User: The target is a DUF4974 domain-containing protein from Bacteroidales: MKSKKIKYNSDEFRKTVQCLTEKIREADEWESVDVEKSFQDVMKRVEREKRDSHRRHIYRWSMSIAAAIGLILVMNWWSTNADEGTELDIALLNDTTFICGDEVILITDNQAMNLKNDASLKYDTLGSSNIQQYALNTKISQASSVKNEIHQIMVPNGKRADITFSDGTRIYINSGSKVMYPDIFEEQKREILVEGEVYLDVAKRKDCPFVVKTREFDIRVLGTSFNVCAYREDEASSVVLVRGSVEVTTENKSKVRLAPNQLVDIKGNKTQVRKVDVSEYISWKDNLLLLHQRPVGDVLKKLERYYGCKIRYDAEITTLSLSGKLDLQTDITNVMDNLCLSLSLHYTINDKDEIYVSLK
The starting minibinder is: SFFTLSIMAVLQKIINYLAYLKKEGRELESEEETEEANELIYWIKRYIEKESGKPVEVNTNAKTVAEILDSFQFLMKKLQELQ

Predicted starting complex, target first:
């Protein structure tokens, strides 16, 4: 069996440059729209005052414009300097971070670090951690002395990580995922933000709920084991309850409660609950895919994330379903050999290690 | 901000690769890659200018790995000053 080739190449460089350019450009476009709206609102007021003014009103009109501009600048300055404390907001996860490149990234208040694959971070009750054991690079910015920091971990495709929080809660973080969390939880509420797929084993605290926030829904528990799959690019999200109880709240404030061995599918404000074999949804943390009549397109998407590879396929194979077990501890080629044999499919790999799947 | 730190984390990876190429005496493989790097230089420059309110003078038409690396290292320093 060939060992996995470590690629240090221009294709990964080019993808990283393009990705970062796109993220900065998207942020700039959002800000430009806000500025235009503000100018339009000011100009509407100027036009109304101009219609009302005669002679000395020109003087007053000029002062009103200066005051309005000054107010906008002060409000902008206030919003950029507002201290929101340690509360987490899904807007922060969506607006402030992104995944580019092929390494796990940890961001604290004043530094960013690249981490080894399969980093296993542990936080003590004082918020101290073993981060340095997994660091790959020197610090990018100076260390902060501020306590109760907000940390963010970004796990790219092909990588995974896990964290044990200061309360003993453990989170497994799958490929293509982001988690924002405090180094020390508040006494009244434990709260994290998630995009992507995570498995949580939440330490039981009857008087201190644990809240997982996502882009489209919130999950509230007291001491529960469950899986969340909420990728931005996916049409639907899911929550699977292994043990304990879960309450899911959608954007329109509808609530859904789950019992063990239930899954809720979430697509916008639509929810559908069903019974499932939970092992099919949590086996990824043990480097396995357990599949029961799963659409091939979904399986290939999971493999693409897990291995950090590109998989293209003909649309006609999306009607196929796969049942069985895939061992993710082997190379992608071993997995693809088994998948294609089972479904009478063929695949090729090009010079850029991109996989193409078709009917035989 | 977290956004600035995210840019810095990704930019550090880009700098490390370019430093490796420079150490090996190698250039980027195509003119397209050079153009893409210069585009990124421009967008980071624009970001810093918006955040700081000050103009940033940097080479946005670099031709070599050494020139691109110099531009990105300068921009990294400016990003650090935003903190």
């Amino acid at each position: 069996m060939k060992s996995k080739k470590i690629k240090y190449n221009s294709d990964e460089f080019r993808k990283t440059v393009q990705c970062l350019t796109e993220k900065i450009r998207e942020a700039d476009e959002w800000e430009s729209v806000d500025v235009e709206k503000s100018f339009q609102d000011v100009m509407k007021r100027v036009e109304r005052e101009k219609r009302d003014s005669h002679r000395r009103h020109i003087y007053r009109w000029s002062m009103s414009i200066a005051a309005a501009i000054g107010l906008i600048l002060v409000m902008n300055w206030w919003s950029t300097n507002a201290d929101e404390g340690t509360e987490l907001d899904i807007a922060l996860l969506n607006d402030t971070t992104f995944i580019c490149g092929d390494e796990v990234i940890l961001i604290t208040d004043n530094q960013a670090m690249n981490l080894k694959n399969d980093a296993s971070l542990k936080y003590d009750t004082l918020g101290s951690s073993n981060i340095q054991q997994y660091a790959l690079n020197t610090k990018i910015s100076q260390a902060s002395s501020v306590k109760n920091e907000i940390h963010q971990i970004m796990v790219p495709n092909g990588k995974r990580a896990d964290i044990t929080f200061s309360d003993g809660t453990r989170i497994y973080i799958n490929s293509g995922s982001k988690v924002m969390y405090p180094d020390i939880f508040e006494e009244q509420k434990r709260e994290i933000l998630v995009e992507g797929e995570v498995y949580l084993d939440v330490a039981k605290r009857k008087d201190c709920p644990f809240v997982v926030k996502t882009r489209e829904f919130d999950i509230r528990v007291l001491g529960t084991s469950f899986n969340v799959c909420a990728y931005r690019e996916d049409e639907a999200s899911s929550v699977v309850l292994v043990r304990g109880s879960v309450e899911v709240t959608t954007e329109n404030k509808s609530k859904v409660r789950l019992a063990p061995n239930q899954l809720v599918d979430i697509k916008g404000n639509k929810t559908q609950v069903r019974k499932v074999d939970v092992s099919e949804y949590i086996s990824w943390k043990d480097n396995l895919l357990l599949l029961h009549q799963r659409p091939v397109g979904d399986v290939l998407k999971k493999l693409e994330r897990y291995y950090g590879c590109k998989i293209r396929y003909d649309a006609e194979i999306t009607t196929l379903s796969l049942s069985g077990k895939l061992d993710l501890q082997t190379d992608i080629t071993n997995v693809m050999d088994n998948l294609c044999l089972s479904l009478s499919l063929h695949y090729t790999i090009n010079d850029k290690d991109e996989i193409y799947v078709s009917l035989k | 901000s977290f956004f600035t730190l995210s840019i810095m984390a990704v930019l550090q990876k880009i700098i490390n690769y370019l430093a490796y190429l420079k150490k090996e005496g190698r250039e980027l493989e195509s003119e397209e890659e050079t153009e893409e790097a210069n585009e990124l230089i421009y967008w980071i420059k624009r970001y810093i200018e918006k955040e700081s309110g000050k103009p940033v003078e940097v080479n946005t038409n670099a031709k070599t790995v050494a020139e691109i690396l110099d531009s990105f290292q300068f921009l990294m320093k400016k990003l650090q000053e935003l903190q």

Reply: All structures and binding effects here are predictions rather than measurements, and may be mistaken.

User: What do Lys50Leu and Gln83Met do to the binder?

Reply: Predicted binding is about the same, so the starting design remains the template. In helix 2, Leu50 gives up lysine's salt bridge with target Asp28, which suggests that bridge is dispensable. At the binder's tail, Gln83 only grazes target Asn110, and Met83 only grazes Asp109.

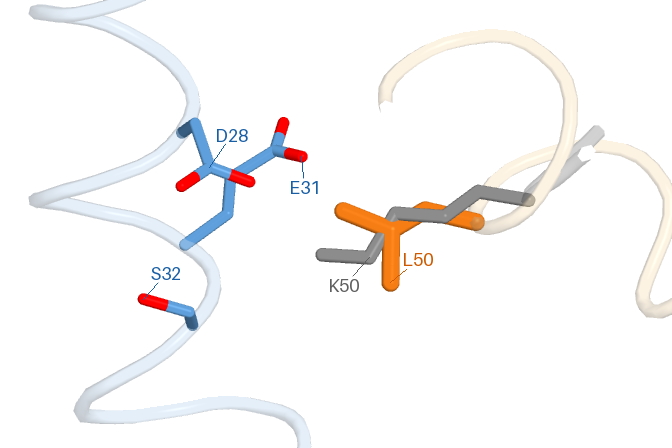
Lys50Leu near target Asp28 and Glu31, with the old side chain gray, the new one orange and target residues blue. These views use one predicted model apiece and draw its polar contacts as dashes; only those that persist from model to model count as bonds in the text.

User: What about Leu5Trp, in helix 1?

Reply: This mutant is predicted to bind worse. Leucine rests against target Ile107, Asn110 and Gln111. Tryptophan keeps these and reaches Asp109, while binder Gln12 and Lys13 gain contacts elsewhere. The contacts don't explain the decline, though the bulky ring may fit awkwardly.

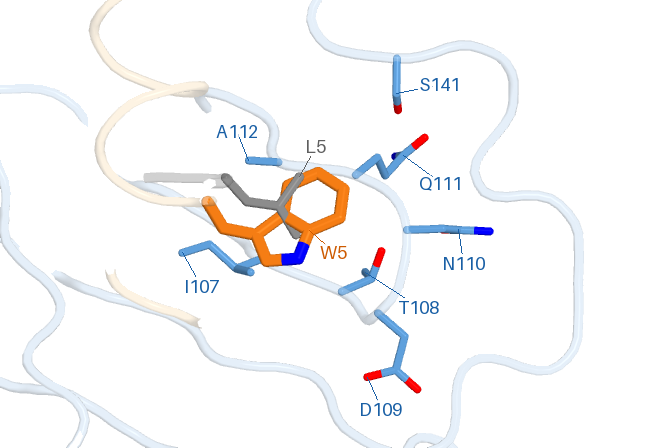
Leu5Trp with target Ile107, Asp109, Asn110 and Gln111.

User: And Leu5Thr?

Reply: By the model, it is less likely to bind. Threonine reaches only target Ile107. Binder Lys50 gains a salt bridge with target Glu31, but binder Ala9 and Lys13 lose their contacts with target Ile105 and Asp102, respectively. A short, polar side chain probably covers this patch less well than leucine.

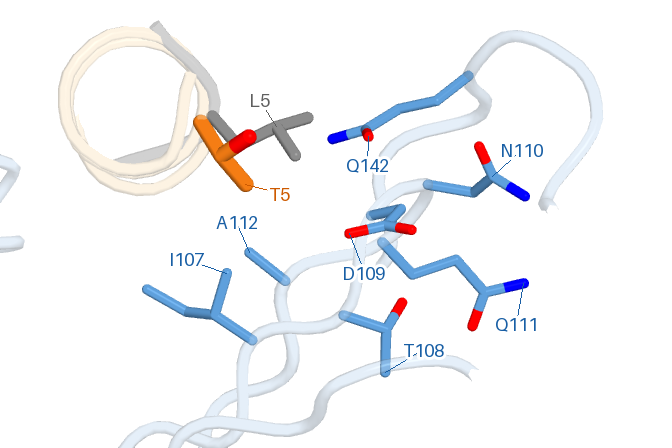
Leu5Thr with target Ile107, Asn110 and Gln111.

User: How does Phe2Tyr with Glu39His fare?

Reply: Predicted binding hardly changes, and the template stays. Binder Phe2 lies against target Thr97, Ile107, Ile150 and Met180, whereas tyrosine keeps only Ile107. In helix 2, histidine loses glutamate's packing on target Thr21 and its salt bridge with Arg25. The contacts don't reveal why these losses are tolerated.

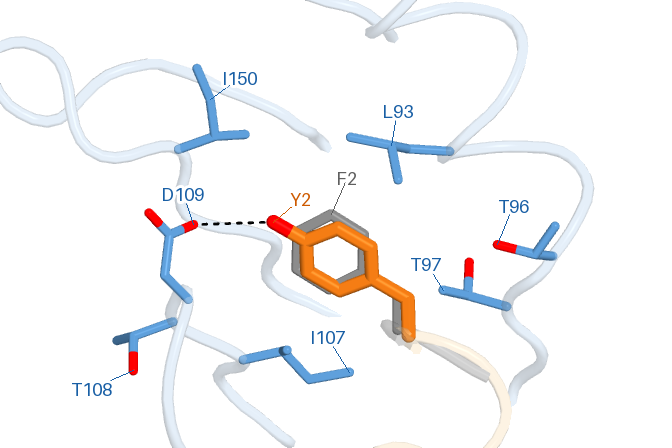
Phe2Tyr with target Thr97, Ile107 and Ile150.

User: What happens with Leu5Gln and Glu36Pro?

Reply: The mutant is far less likely to bind, by the model, and has no reliable placement on the target. Glutamine puts a polar group where leucine meets target Ile107. Proline removes the carboxylate that pairs with target Arg14 and hydrogen-bonds to Gln18, and may distort helix 2. Either substitution could be responsible.

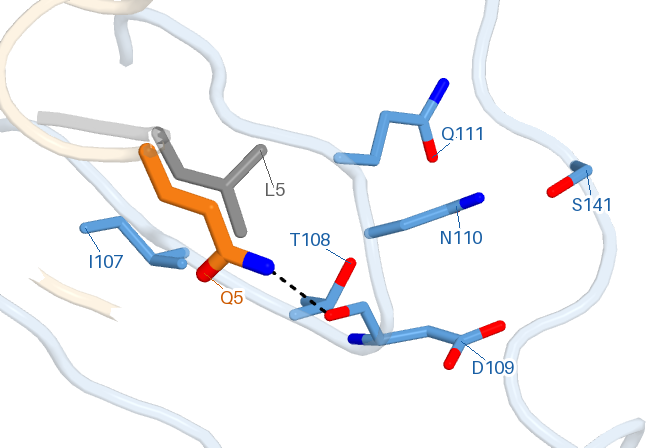
Leu5Gln with target Ile107, Asn110 and Gln111.

User: And Ser6Tyr together with Glu39Trp?

Reply: This pair is predicted to bind far worse, leaving the bound arrangement uncertain. In the template, the small Ser6 of helix 1 sits against target Phe98, and Glu39 meets target Thr21 and Arg25. Large rings might crowd either site, but their effects can't be separated.

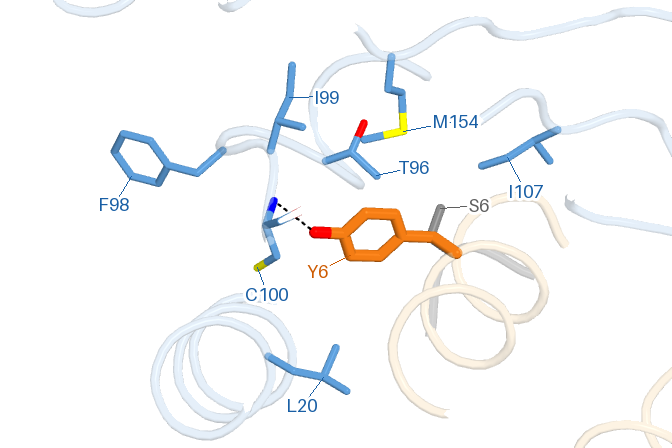
Ser6Tyr with target Leu20, Phe98 and Cys100.

User: What do Lys13Glu and Glu36Asp do?

Reply: The mutant is predicted to bind far better and becomes the template. In helix 1, Lys13 forms a salt bridge with target Asp102. Glutamate instead hydrogen-bonds to target Tyr8 and the backbone of Asp102 and Glu103, despite Glu103's like charge. The shorter Asp36 keeps the salt bridge with target Arg14 and the hydrogen bond to Gln18.

Elsewhere, binder Ser1, Glu32 and Gln80 gain contacts with target Gln142, Arg14 and Ala143, respectively, while binder Phe2 loses target Met180. The new hydrogen bonds may help, but neither substitution can be credited alone.

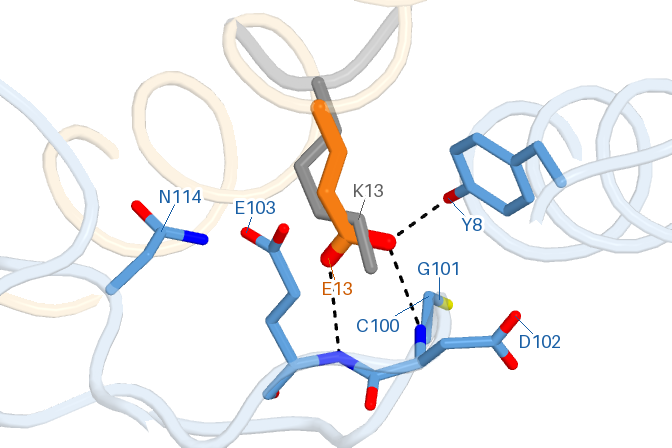
Lys13Glu with target Tyr8, Gly101, Asp102 and Glu103.

User: How about Ile14Val and Glu33Leu on that template?

Reply: The mutant is about as likely to bind, by the model, so neither is kept. In helix 1, valine holds onto target Phe13 and Val17 but loses Thr16. In helix 2, Leu33 still touches target Arg14 but cannot make glutamate's hydrogen bond to Ser10. Binder Glu32 also loses its salt bridge with Arg14. The remaining packing apparently suffices.

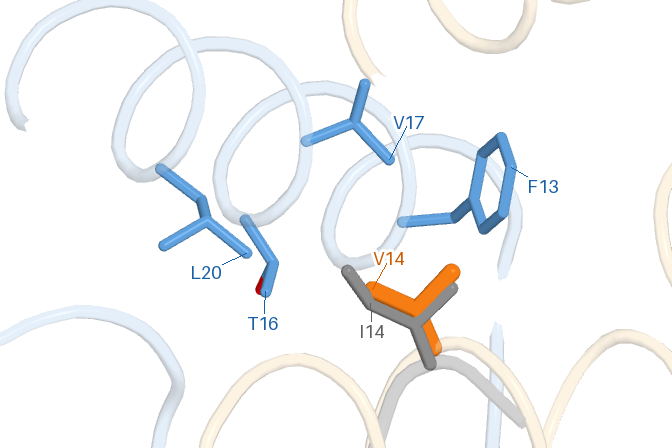
Ile14Val with target Phe13, Thr16 and Val17.

User: What does Glu13Gln do?

Reply: It is predicted to bind better, and this mutant becomes the template. Glutamine keeps the hydrogen bond to target Asp102's backbone and the packing on Glu103, and trades contacts with Tyr8 and Gly101 for a hydrogen bond to Asn114. A neutral amide can both donate and accept hydrogen bonds, and probably benefits from avoiding repulsion with Glu103.

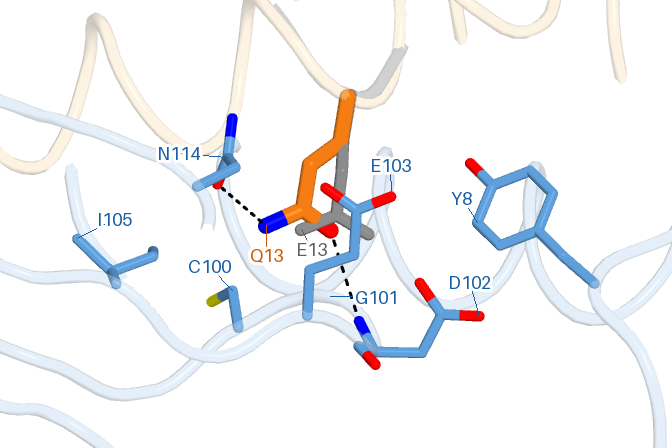
Glu13Gln with target Asp102, Glu103 and Asn114.

User: And Ile41Met with Lys77Glu?

Reply: Predicted binding stays about level, and the template stands. These binder positions, in helices 2 and 3, make no lasting contact with the target before or after, which probably explains why even a charge reversal matters little.

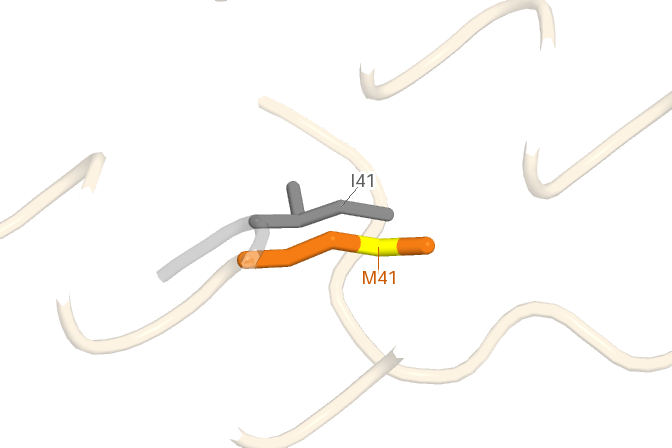
Ile41Met, with no target residue close enough to draw.

User: What about Glu51Gln?

Reply: The model finds it about as likely to bind, so it isn't kept. In the starting design, this helix 2 glutamate lies near the like-charged target Glu31. In the current template it has no consistent target contact, nor does glutamine, so there seems to be little repulsion to relieve.

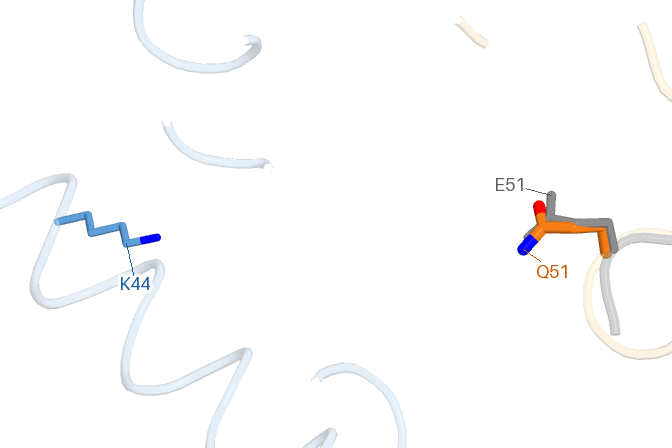
Glu51Gln with target Lys44.

User: What does Ile41Met do alone?

Reply: Predicted binding is again essentially unchanged, and isoleucine stays. Neither side chain engages the target, and the result suggests that Ile41Met and Lys77Glu aren't masking each other when paired.

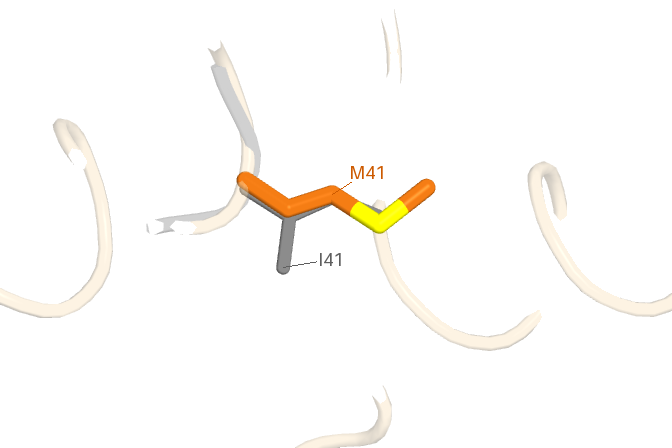
Ile41Met alone, with no target residue near enough to show.

User: How does Gln13Trp fare?

Reply: It is less likely to bind, by the model. Tryptophan lies against target Tyr8, Glu12, Phe13, Thr16 and Glu103, and hydrogen-bonds to Asp102. However, glutamine's bonds to the Asp102 backbone and Asn114 disappear, as does binder Ala9's hydrogen bond with Asn114. Well-placed polar bonds seem to matter more here than broad packing.

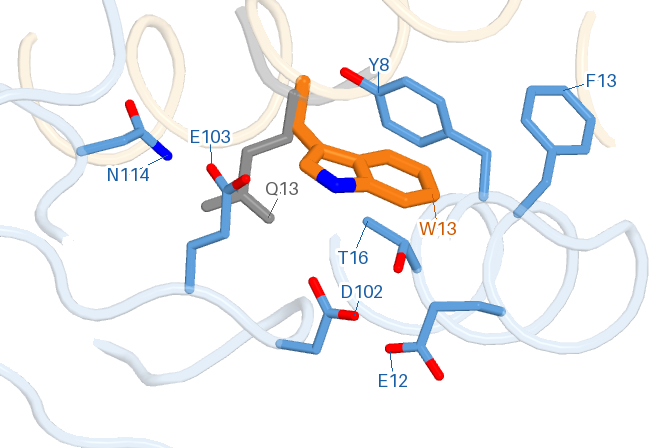
Gln13Trp with target Tyr8, Phe13, Asp102, Glu103 and Asn114.

User: And Glu39Pro?

Reply: This mutant is predicted to bind far worse. Proline loses target Thr21 and Arg25, and binder Phe2, Leu5 and Glu33 also shed contacts. Histidine, in its paired mutant, loses the same partners at little cost, so the likelier cause is that proline, lacking a backbone NH, disrupts helix 2.

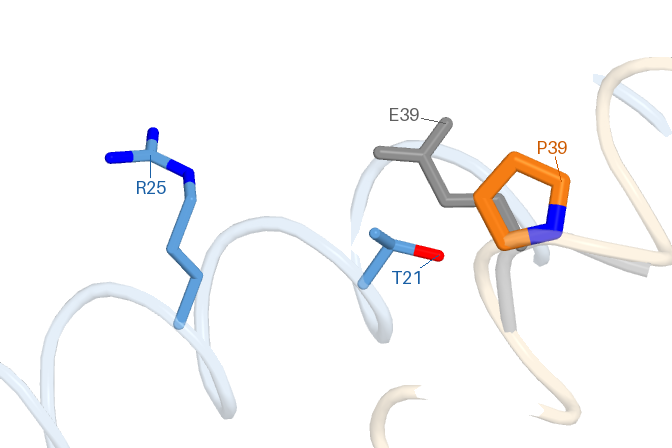
Glu39Pro with target Thr21 and Arg25.

User: What happens with Phe3Tyr?

Reply: There is little change in predicted binding, so the template keeps phenylalanine. Both rings sit against target Phe98 from helix 1. Tyrosine exchanges target Ala27 for Thr96 and adds a hydrogen bond to the Lys23 backbone, apparently an even trade.

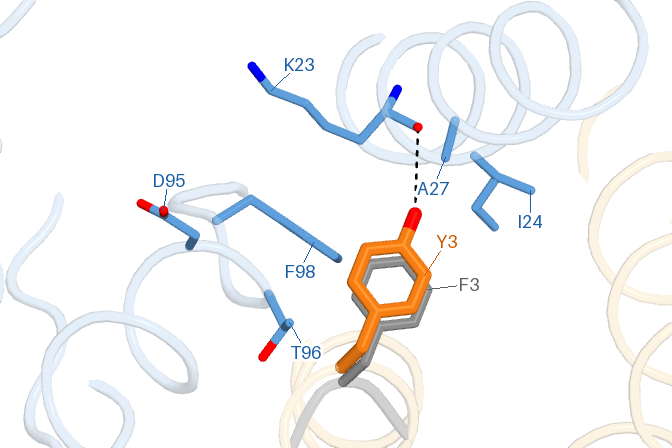
Phe3Tyr with target Lys23, Ala27, Thr96 and Phe98.

User: And Glu29Ser?

Reply: By the model, it is about as likely to bind, and isn't adopted. In the loop between helices 1 and 2, serine loses glutamate's packing on target Ser10 but still hydrogen-bonds to it, so a small polar group seems sufficient.

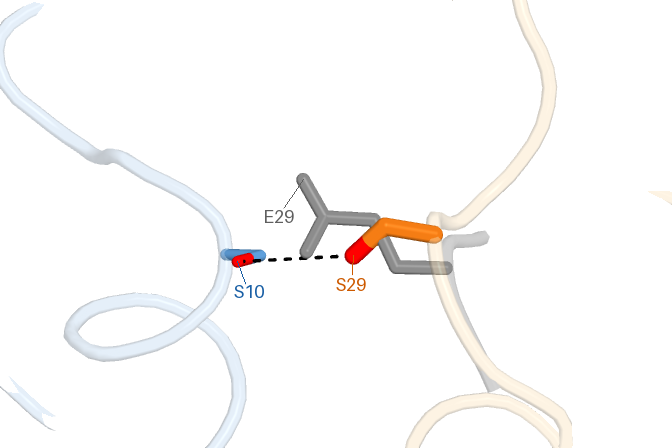
Glu29Ser with target Ser10.

User: Which design is best overall, and what does this target want?

Reply: The best carries Lys13Gln and Glu36Asp, and is predicted to bind far better than the starting design: SFFTLSIMAVLQQIINYLAYLKKEGRELESEEETEDANELIYWIKRYIEKESGKPVEVNTNAKTVAEILDSFQFLMKKLQELQ

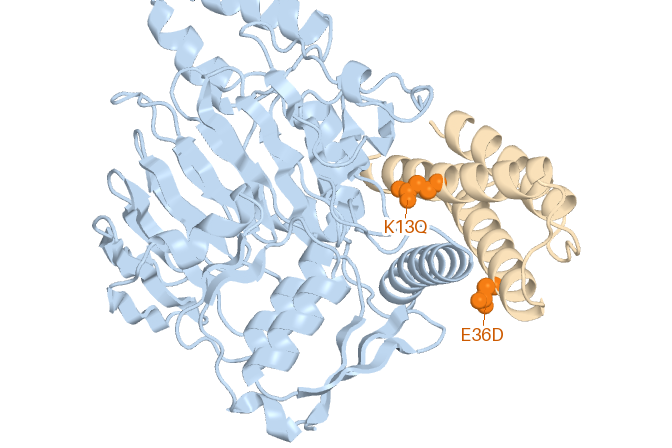
The final complex, with the target pale blue, the binder pale orange and side chains that differ from the start as orange spheres.

The predictions favor a largely hydrophobic face on helix 1. Binder Phe2 and Leu5 cover target Ile107, Phe3 and the small Ser6 meet target Phe98, and Ile14 and Tyr17 rest on target Phe13. Leucine suits position 5 better than tryptophan or threonine, while position 3 accepts phenylalanine or tyrosine. At position 13, neutral glutamine does best, hydrogen-bonding to target Asn114 and the Asp102 backbone.

On helix 2, the favored design has an acidic Asp36 facing target Arg14 and Gln18. Binder Leu40 and Trp43, though never varied, pack along the target helix around Thr21. The salt bridges from binder positions 39 and 50 appear dispensable, and positions 41, 51 and 77 offer little.

The predictions argue against proline within helix 2, tryptophan at 5 or 13, and large rings at 6 and 39 together.